# Designing a nanobody against a trypanosomatid NTF2-related export protein

The target is the NTF2-related export protein from Trypanosomatidae: MSEYADCTEVAKKALEFRQQFYQLLDNPERRGDIVALYAPNTPLLCEWNGHALPDTASIAAYLGGLPRTNHKVDCVDAQPLPGNERADSFLMTVHGVVTYDDEHKREFFQRFVIRKVEERYYIMNDYYRWLSEKE

The starting nanobody, numbered sequentially along its chain: QVQLAESGGGLVQPGGSLRLSCSASGGSFDFSYMGWYRQAPGKQRELVASISEGLNPITNYADSVKGRFTISRDNVEKRVYLEMNNLKPEDTAVYYCNAERGSDNYWGQGTQVTVSS

The two are predicted to dock like this:
């Protein structure tokens, strides 16, 4: 029972995080707030389509330069990090389709490492890449 | 139809405190952001504070209120709060509750806050 509850809890947290992340990313008026989901005052291991983004300033600059996006998430998978059975820290992978300016579609993959620090959840590592172009 | 109702406004002396409350009804409580705006006579409505939903709620404050005001959100009770401390005469305004869902914005009727001796 407790193990099932822990797996369910990880899945719930992953879905909640994914919803917030792409809502911010896909809303140009709110996209700037996405930086608050990344761990502050620490080096980040983040890469988007080959662009290294080592801190929150570089993330803000890169994401602010993107055109309008719409992410359709097809799959979300999540698992707790080793030694953490309560979904306090987890690995999350996302697969789906992103549309740029309502015209260009790309299949995308994104991996997150999310860690709870003082009751808040932060991205510690982030890997985003296109997989294929779609119409 | 979403309805927002503010309470907690009033008259207070400089240095005093007030707590504003906003209740949401008439729909699901899945607003991506909720917050408080204020408008003084002859001025444009300005953001005071906002708070997002999610595992890691994001707060934004106007520079003029940082350190004095605190926003919080209770998703169970469907409320957002603004705790205002060390109030100043320039905080005098009508305070409006706001909620965002997608591209839609919902507003309350406003509550008057007056800071005067």

Every structure and outcome here reflects a computed view of the interface, and none is a laboratory measurement.

## CDR1 and CDR2 along the target's helices

The first trial is Y33G, and set against the starting template, this variant is predicted to be a far weaker binder. The binder's Tyr33, in CDR1, rests against the target's Leu24 and Arg30 and hydrogen-bonds to the target's Asp33. Glycine removes both the ring and the hydroxyl, and the model can no longer place the binder with confidence. That suggests the tyrosine helps anchor the whole complex.

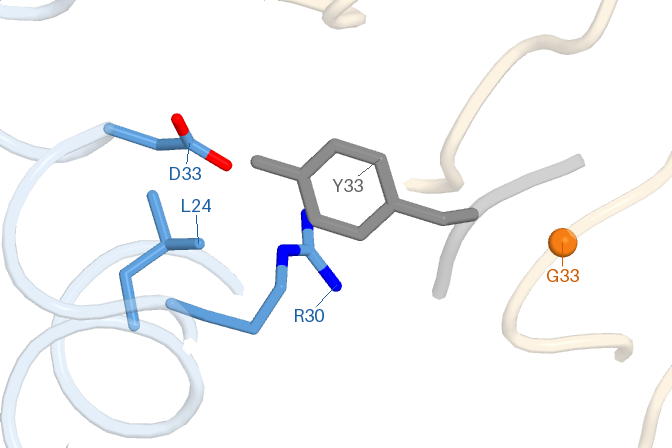
Y33G near the target's Leu24, Arg30 and Asp33, with the old side chain in gray, the new one in orange and target residues in blue. Here and below, any dashes link polar atoms that lie close in one sampled model; the text follows the consensus of the predictions, so the two can differ.

N56W likely disfavors complex formation, and by a wide margin. The binder's Asn56, in CDR2, nestles against the target's Leu37, Arg120 and Tyr121 and forms a hydrogen bond with the backbone of Tyr121. With tryptophan there, no reliable pose emerges. A large, rigid double ring probably cannot occupy the same space or reproduce the small amide's bonding geometry.

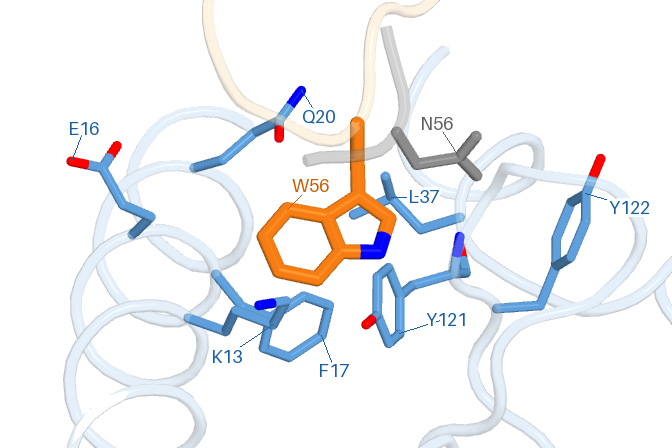
N56W among target residues including Phe17, Gln20, Leu37 and Tyr121.

The binder bearing S32N performs about like the template in the prediction. Ser32 of CDR1 only grazes the target's Gln23, while the longer asparagine reaches it with a hydrogen bond. Two amides pair naturally, but both can also bond to water, which may be why the new contact brings no clear gain. The template keeps its serine.

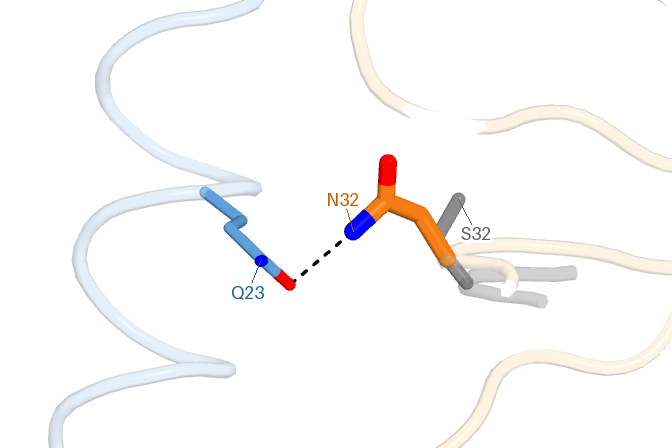
S32N beside the target's Gln23.

For Y33E, the computed verdict is a large regression from the template. Glutamate replaces the ring that lies on the target's Leu24 and Arg30, and no convincing arrangement of the complex is found. A negative charge might suit Arg30, but the target's Asp33 is also close. A carboxylate would be expected to repel that aspartate, and it cannot donate a hydrogen bond as tyrosine does.

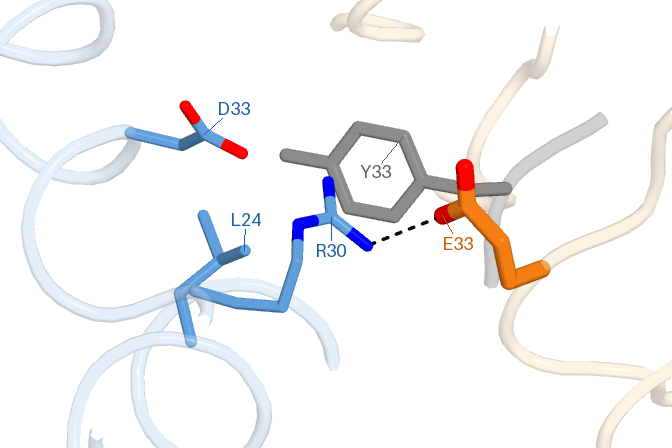
Y33E with the target's Leu24, Arg30 and Asp33.

If I58Y is made, the binder is expected to bind about equally well. Ile58 of CDR2 sits against the target's Asp33 and Ala36. Tyrosine instead lies along Ala36, Leu37 and Arg120, hydrogen-bonding to Arg120 and to the backbone of Ala36.

The effects spread to other binder residues. The backbone of Asp30 gains a bond to the target's Gln23, and Glu53 settles against the target's Gln19 and Gln20. Meanwhile, Ser52 loses its bond to Gln20, Asn56 loses contact with Leu37, and the Pro57 backbone lets go of Arg120. The gains and losses appear to cancel, and isoleucine stays.

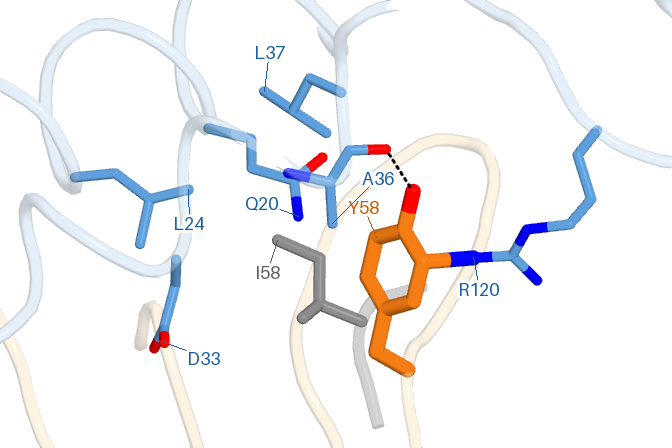
I58Y with nearby target residues, including Asp33, Ala36, Leu37 and Arg120.

With S50T, the modelled complex forms about as readily as before. Ser50 of CDR2 makes only glancing contact with the target's Arg30, and threonine does the same. The mutation keeps the hydroxyl and adds a methyl group that seems neither to help nor to obstruct. The template is unchanged.

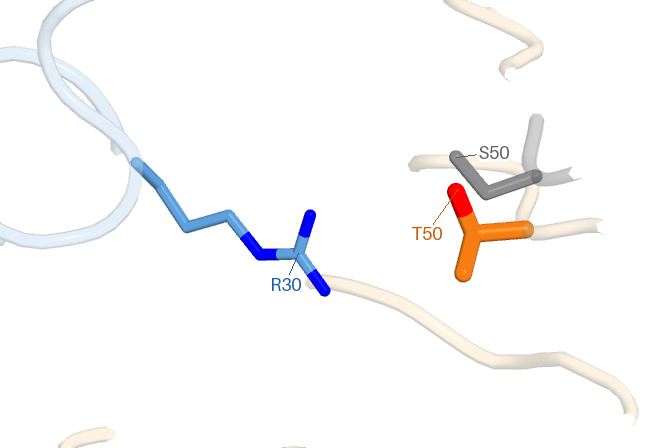
S50T next to the target's Arg30.

## The patch around the target's Leu24, Arg30 and Asp33

The Y33L variant is predicted to bind far more weakly than the template. Leucine could in principle offer the target's Leu24 a nonpolar partner, but it is shorter than tyrosine and has no hydroxyl for the target's Asp33. The binder's position becomes uncertain, so hydrophobicity alone does not seem to be enough here.

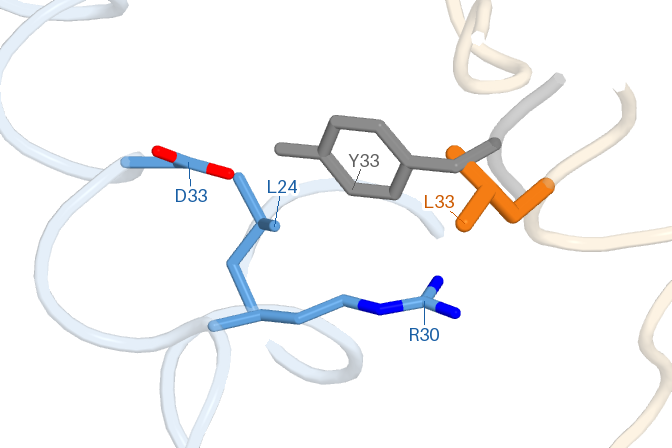
Y33L facing the target's Leu24, Arg30 and Asp33.

Y33I likely works strongly against complex formation. Isoleucine branches close to the backbone, giving a different nonpolar shape from leucine, yet it too yields no trustworthy pose. Neither offers tyrosine's flat face for the target's Leu24 and Arg30, or its hydrogen bond to the target's Asp33.

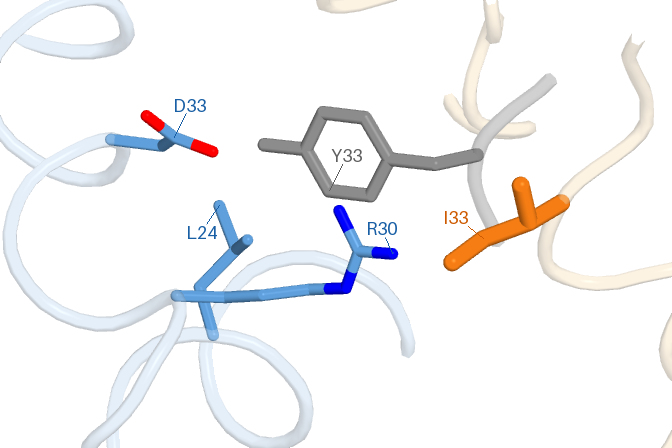
Y33I alongside the target's Leu24, Arg30 and Asp33.

The binder carrying Y33D falls far short of the template in the model. Aspartate gives up the ring's contacts and brings a short, acidic side chain toward the target's own Asp33, and again the complex has no dependable structure. Tiny, nonpolar and acidic replacements all fare badly, which points to tyrosine's combination of reach, ring and hydroxyl. These trials cannot say which of those features matters most.

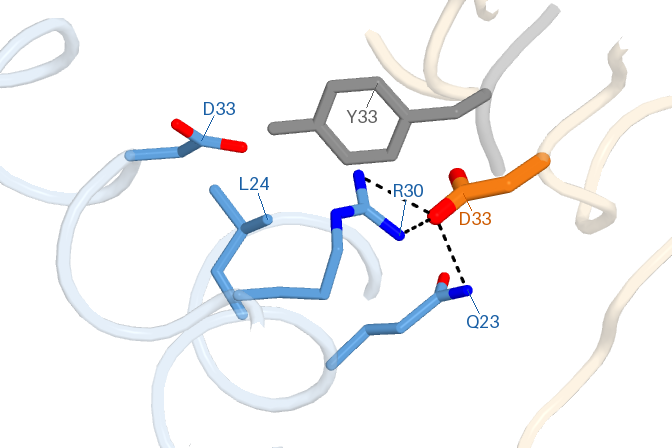
Y33D with the target's Gln23, Leu24, Arg30 and Asp33.

## Where CDR2 meets the target's Phe17 and Tyr121

L55Y registers as a steep predicted drop from the template. The binder's Leu55 tucks against the target's Lys13, Glu16 and Phe17, all in a helix, and against Tyr121 on a strand. Aromatic neighbors might seem to invite another ring, but with tyrosine the model cannot settle on a binding mode. The site may be too snug for a longer, flatter side chain with a polar tip.

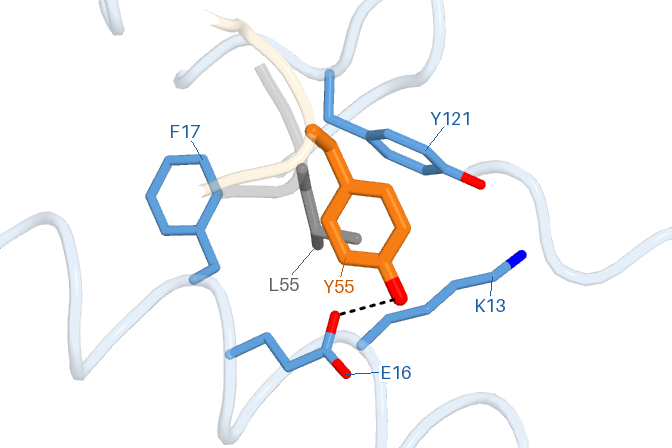
L55Y among the target's Lys13, Glu16, Phe17 and Tyr121.

If L55N is made, the binder is expected to bind much worse. Asparagine roughly resembles leucine in outline, but it presents a polar amide to the rings of the target's Phe17 and Tyr121, and the pose again becomes unreliable. Together with the tyrosine result, this suggests that the site wants both leucine's compact shape and its nonpolar surface.

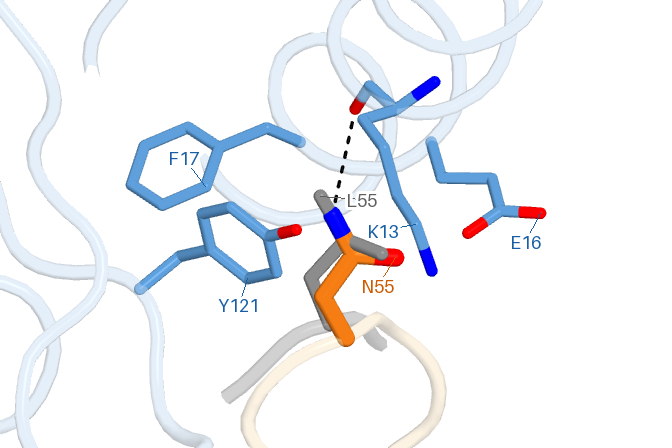
L55N amid the target's Lys13, Glu16, Phe17 and Tyr121.

## CDR3 and the target's Arg30

With E100Y, the complex is predicted to form less readily. Glu100 of CDR3 makes a salt bridge with Arg30, which sits in a loop of the target. Tyrosine can stack against arginine, but it cannot supply the opposite charge, and no well-defined pose is obtained. The lost charge pair is the likely cause, so the starting design remains the template.

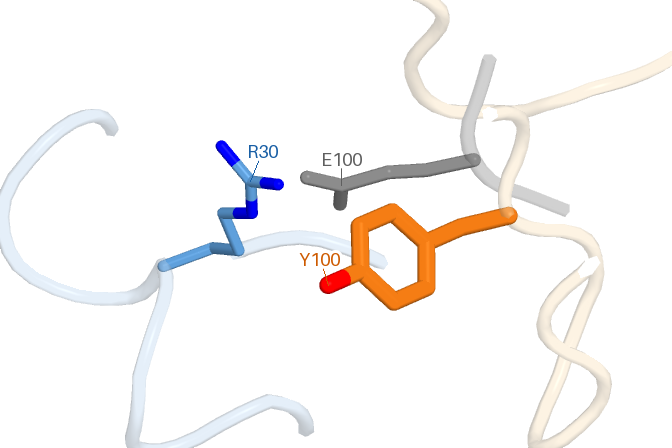
E100Y close to the target's Arg30.

## CDR2 around the target's Gln20 and Arg120

The S52A variant, set against the template, is a stronger binder in the prediction. Ser52 of CDR2 hydrogen-bonds to the target's Gln20, whereas alanine only brushes it. The binder's Glu53 also loses its bond to the target's Gln19, while the binder's Pro57 comes to rest against the target's Arg120.

Giving up these hydrogen bonds evidently need not hurt. One possibility is that a small side chain with no hydroxyl to satisfy lets the loop seat more comfortably. S52A is carried forward into the template.

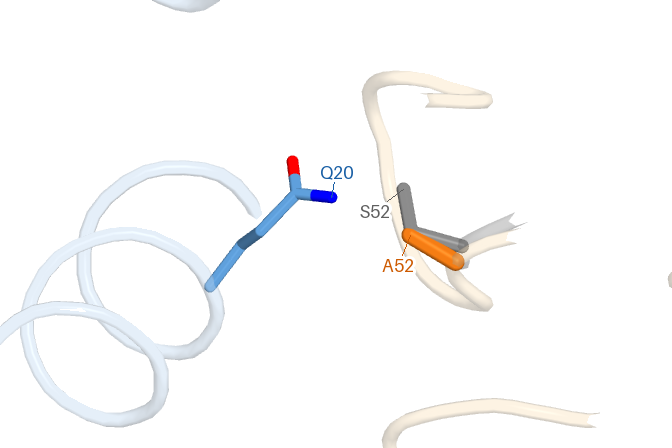
S52A beside the target's Gln20.

E53L, made on this new template, likely favors complex formation. Glu53 of CDR2 contacts the target through a hydrogen bond from its backbone to Gln20, and leucine makes no lasting contact with the target at all. The contacts therefore do not explain the gain. Removing a negative charge or altering the loop's preferred shape could contribute, but both are guesses. The template now carries S52A/E53L.

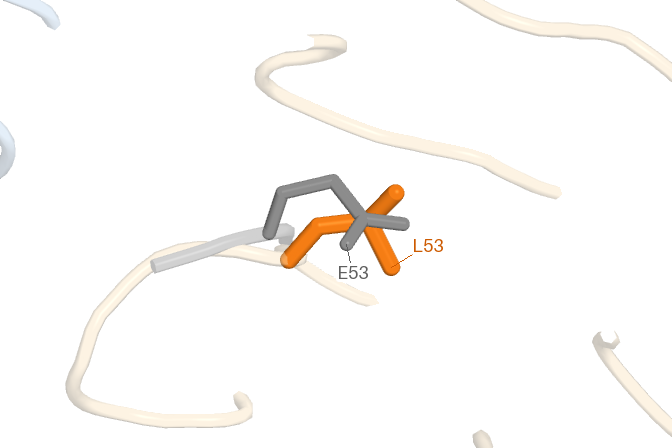
E53L, with no target residue near enough to be drawn.

The binder bearing P57A is computed to perform much like the template. Pro57 of CDR2 leans on the target's Arg120, and the smaller alanine scarcely reaches it. Proline also restricts the backbone, but neither that rigidity nor the contact appears essential. With no gain from the mutation, proline stays.

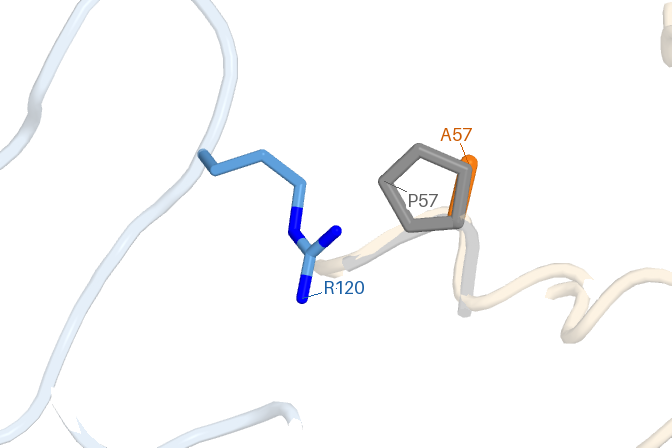
P57A next to the target's Arg120.

For A52V, the prediction is a large regression from the template. Where the binder's Ala52 lightly touches the target's Gln20, valine presses against the target's Leu24, and the binder's Leu55 picks up contact with the target's Lys13. But the binder's Tyr33 loses both its contact with Leu24 and its bond to the target's Asp33, and the binder's Asn56 loses a bond to Gln20.

Valine's extra methyl groups seem to crowd the tyrosine out of place. A new hydrophobic contact is a poor trade if it dislodges an anchor, and the template keeps alanine.

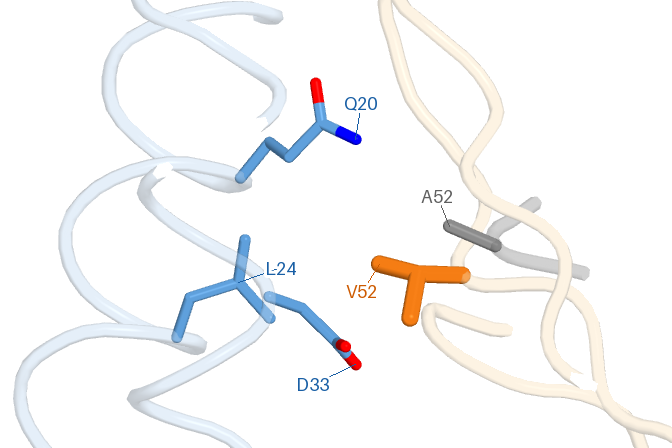
A52V with the target's Gln20, Leu24 and Asp33.

If N56I is made, the binder is expected to bind worse. In the current template, the binder's Asn56 bonds to the target's Gln20 through both its side chain and its backbone, bonds to the backbone of Tyr121, and lies against Leu37 and Tyr121. Isoleucine keeps those nonpolar contacts and the backbone bond to Gln20, and adds contacts with the target's Phe17 and Arg120. The binder's Leu55 also gains a backbone bond to Gln20, while its Pro57 slips off Arg120.

Isoleucine cannot make the amide's hydrogen bonds, however, and the broader packing apparently does not compensate. As with tryptophan, the result suggests that this position needs a compact polar group. Asparagine is retained.

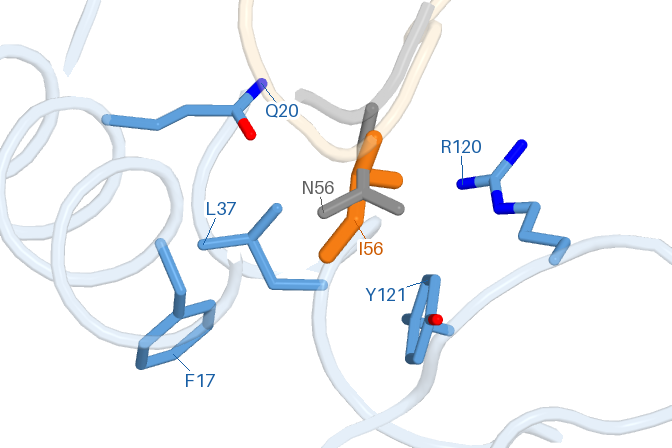
N56I among the target's Phe17, Gln20, Leu37, Arg120 and Tyr121.

## The interface as a whole

The best design is S52A/E53L, which has a confidently modelled interface and is predicted to bind far better than the starting nanobody: QVQLAESGGGLVQPGGSLRLSCSASGGSFDFSYMGWYRQAPGKQRELVASIALGLNPITNYADSVKGRFTISRDNVEKRVYLEMNNLKPEDTAVYYCNAERGSDNYWGQGTQVTVSS

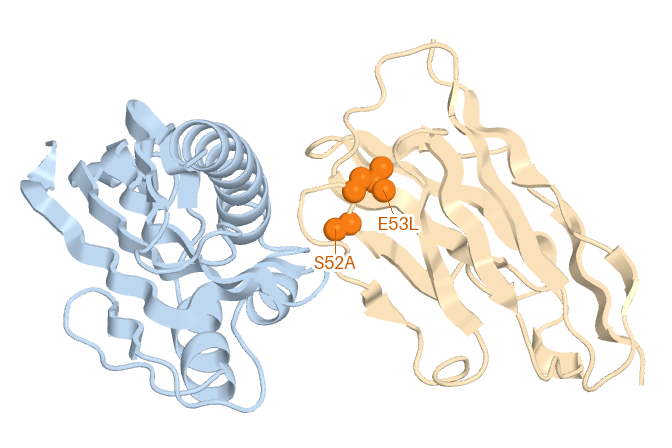
The whole final complex, with the target in pale blue, the binder in pale orange and the side chains that differ from the start as orange spheres.

The predictions favor a binder that holds two patches of this target. At one, the binder's Tyr33 lays its ring on the target's Leu24 and Arg30 and bonds to the target's Asp33, while an acidic Glu100 pairs with Arg30. In the final model, the binder's Ser50 also bonds to Arg30, and its framework residue Asn60, never varied here, bonds to Asp33.

At the other patch, the binder needs a compact, nonpolar Leu55 against the target's Glu16, Phe17 and Tyr121. Next to it, the small amide of Asn56 links the target's Gln20 to the backbone of Tyr121.

Elsewhere on the binder, the predictions prefer alanine at position 52, and leucine over glutamate at 53, although neither makes a substantial contact with the target. Positions 32, 50, 57 and 58 each tolerate the one alternative tried, and the extra hydrogen bonds available at 32 and 58 bring no clear benefit.

The changes to avoid are replacing Tyr33 with a small, aliphatic or acidic residue, putting a ring or an amide at 55, trading Asn56 for a larger hydrophobic side chain, and removing the charge at 100. Position 52 should stay small, since added bulk there appears to cost Tyr33 its hold on the target.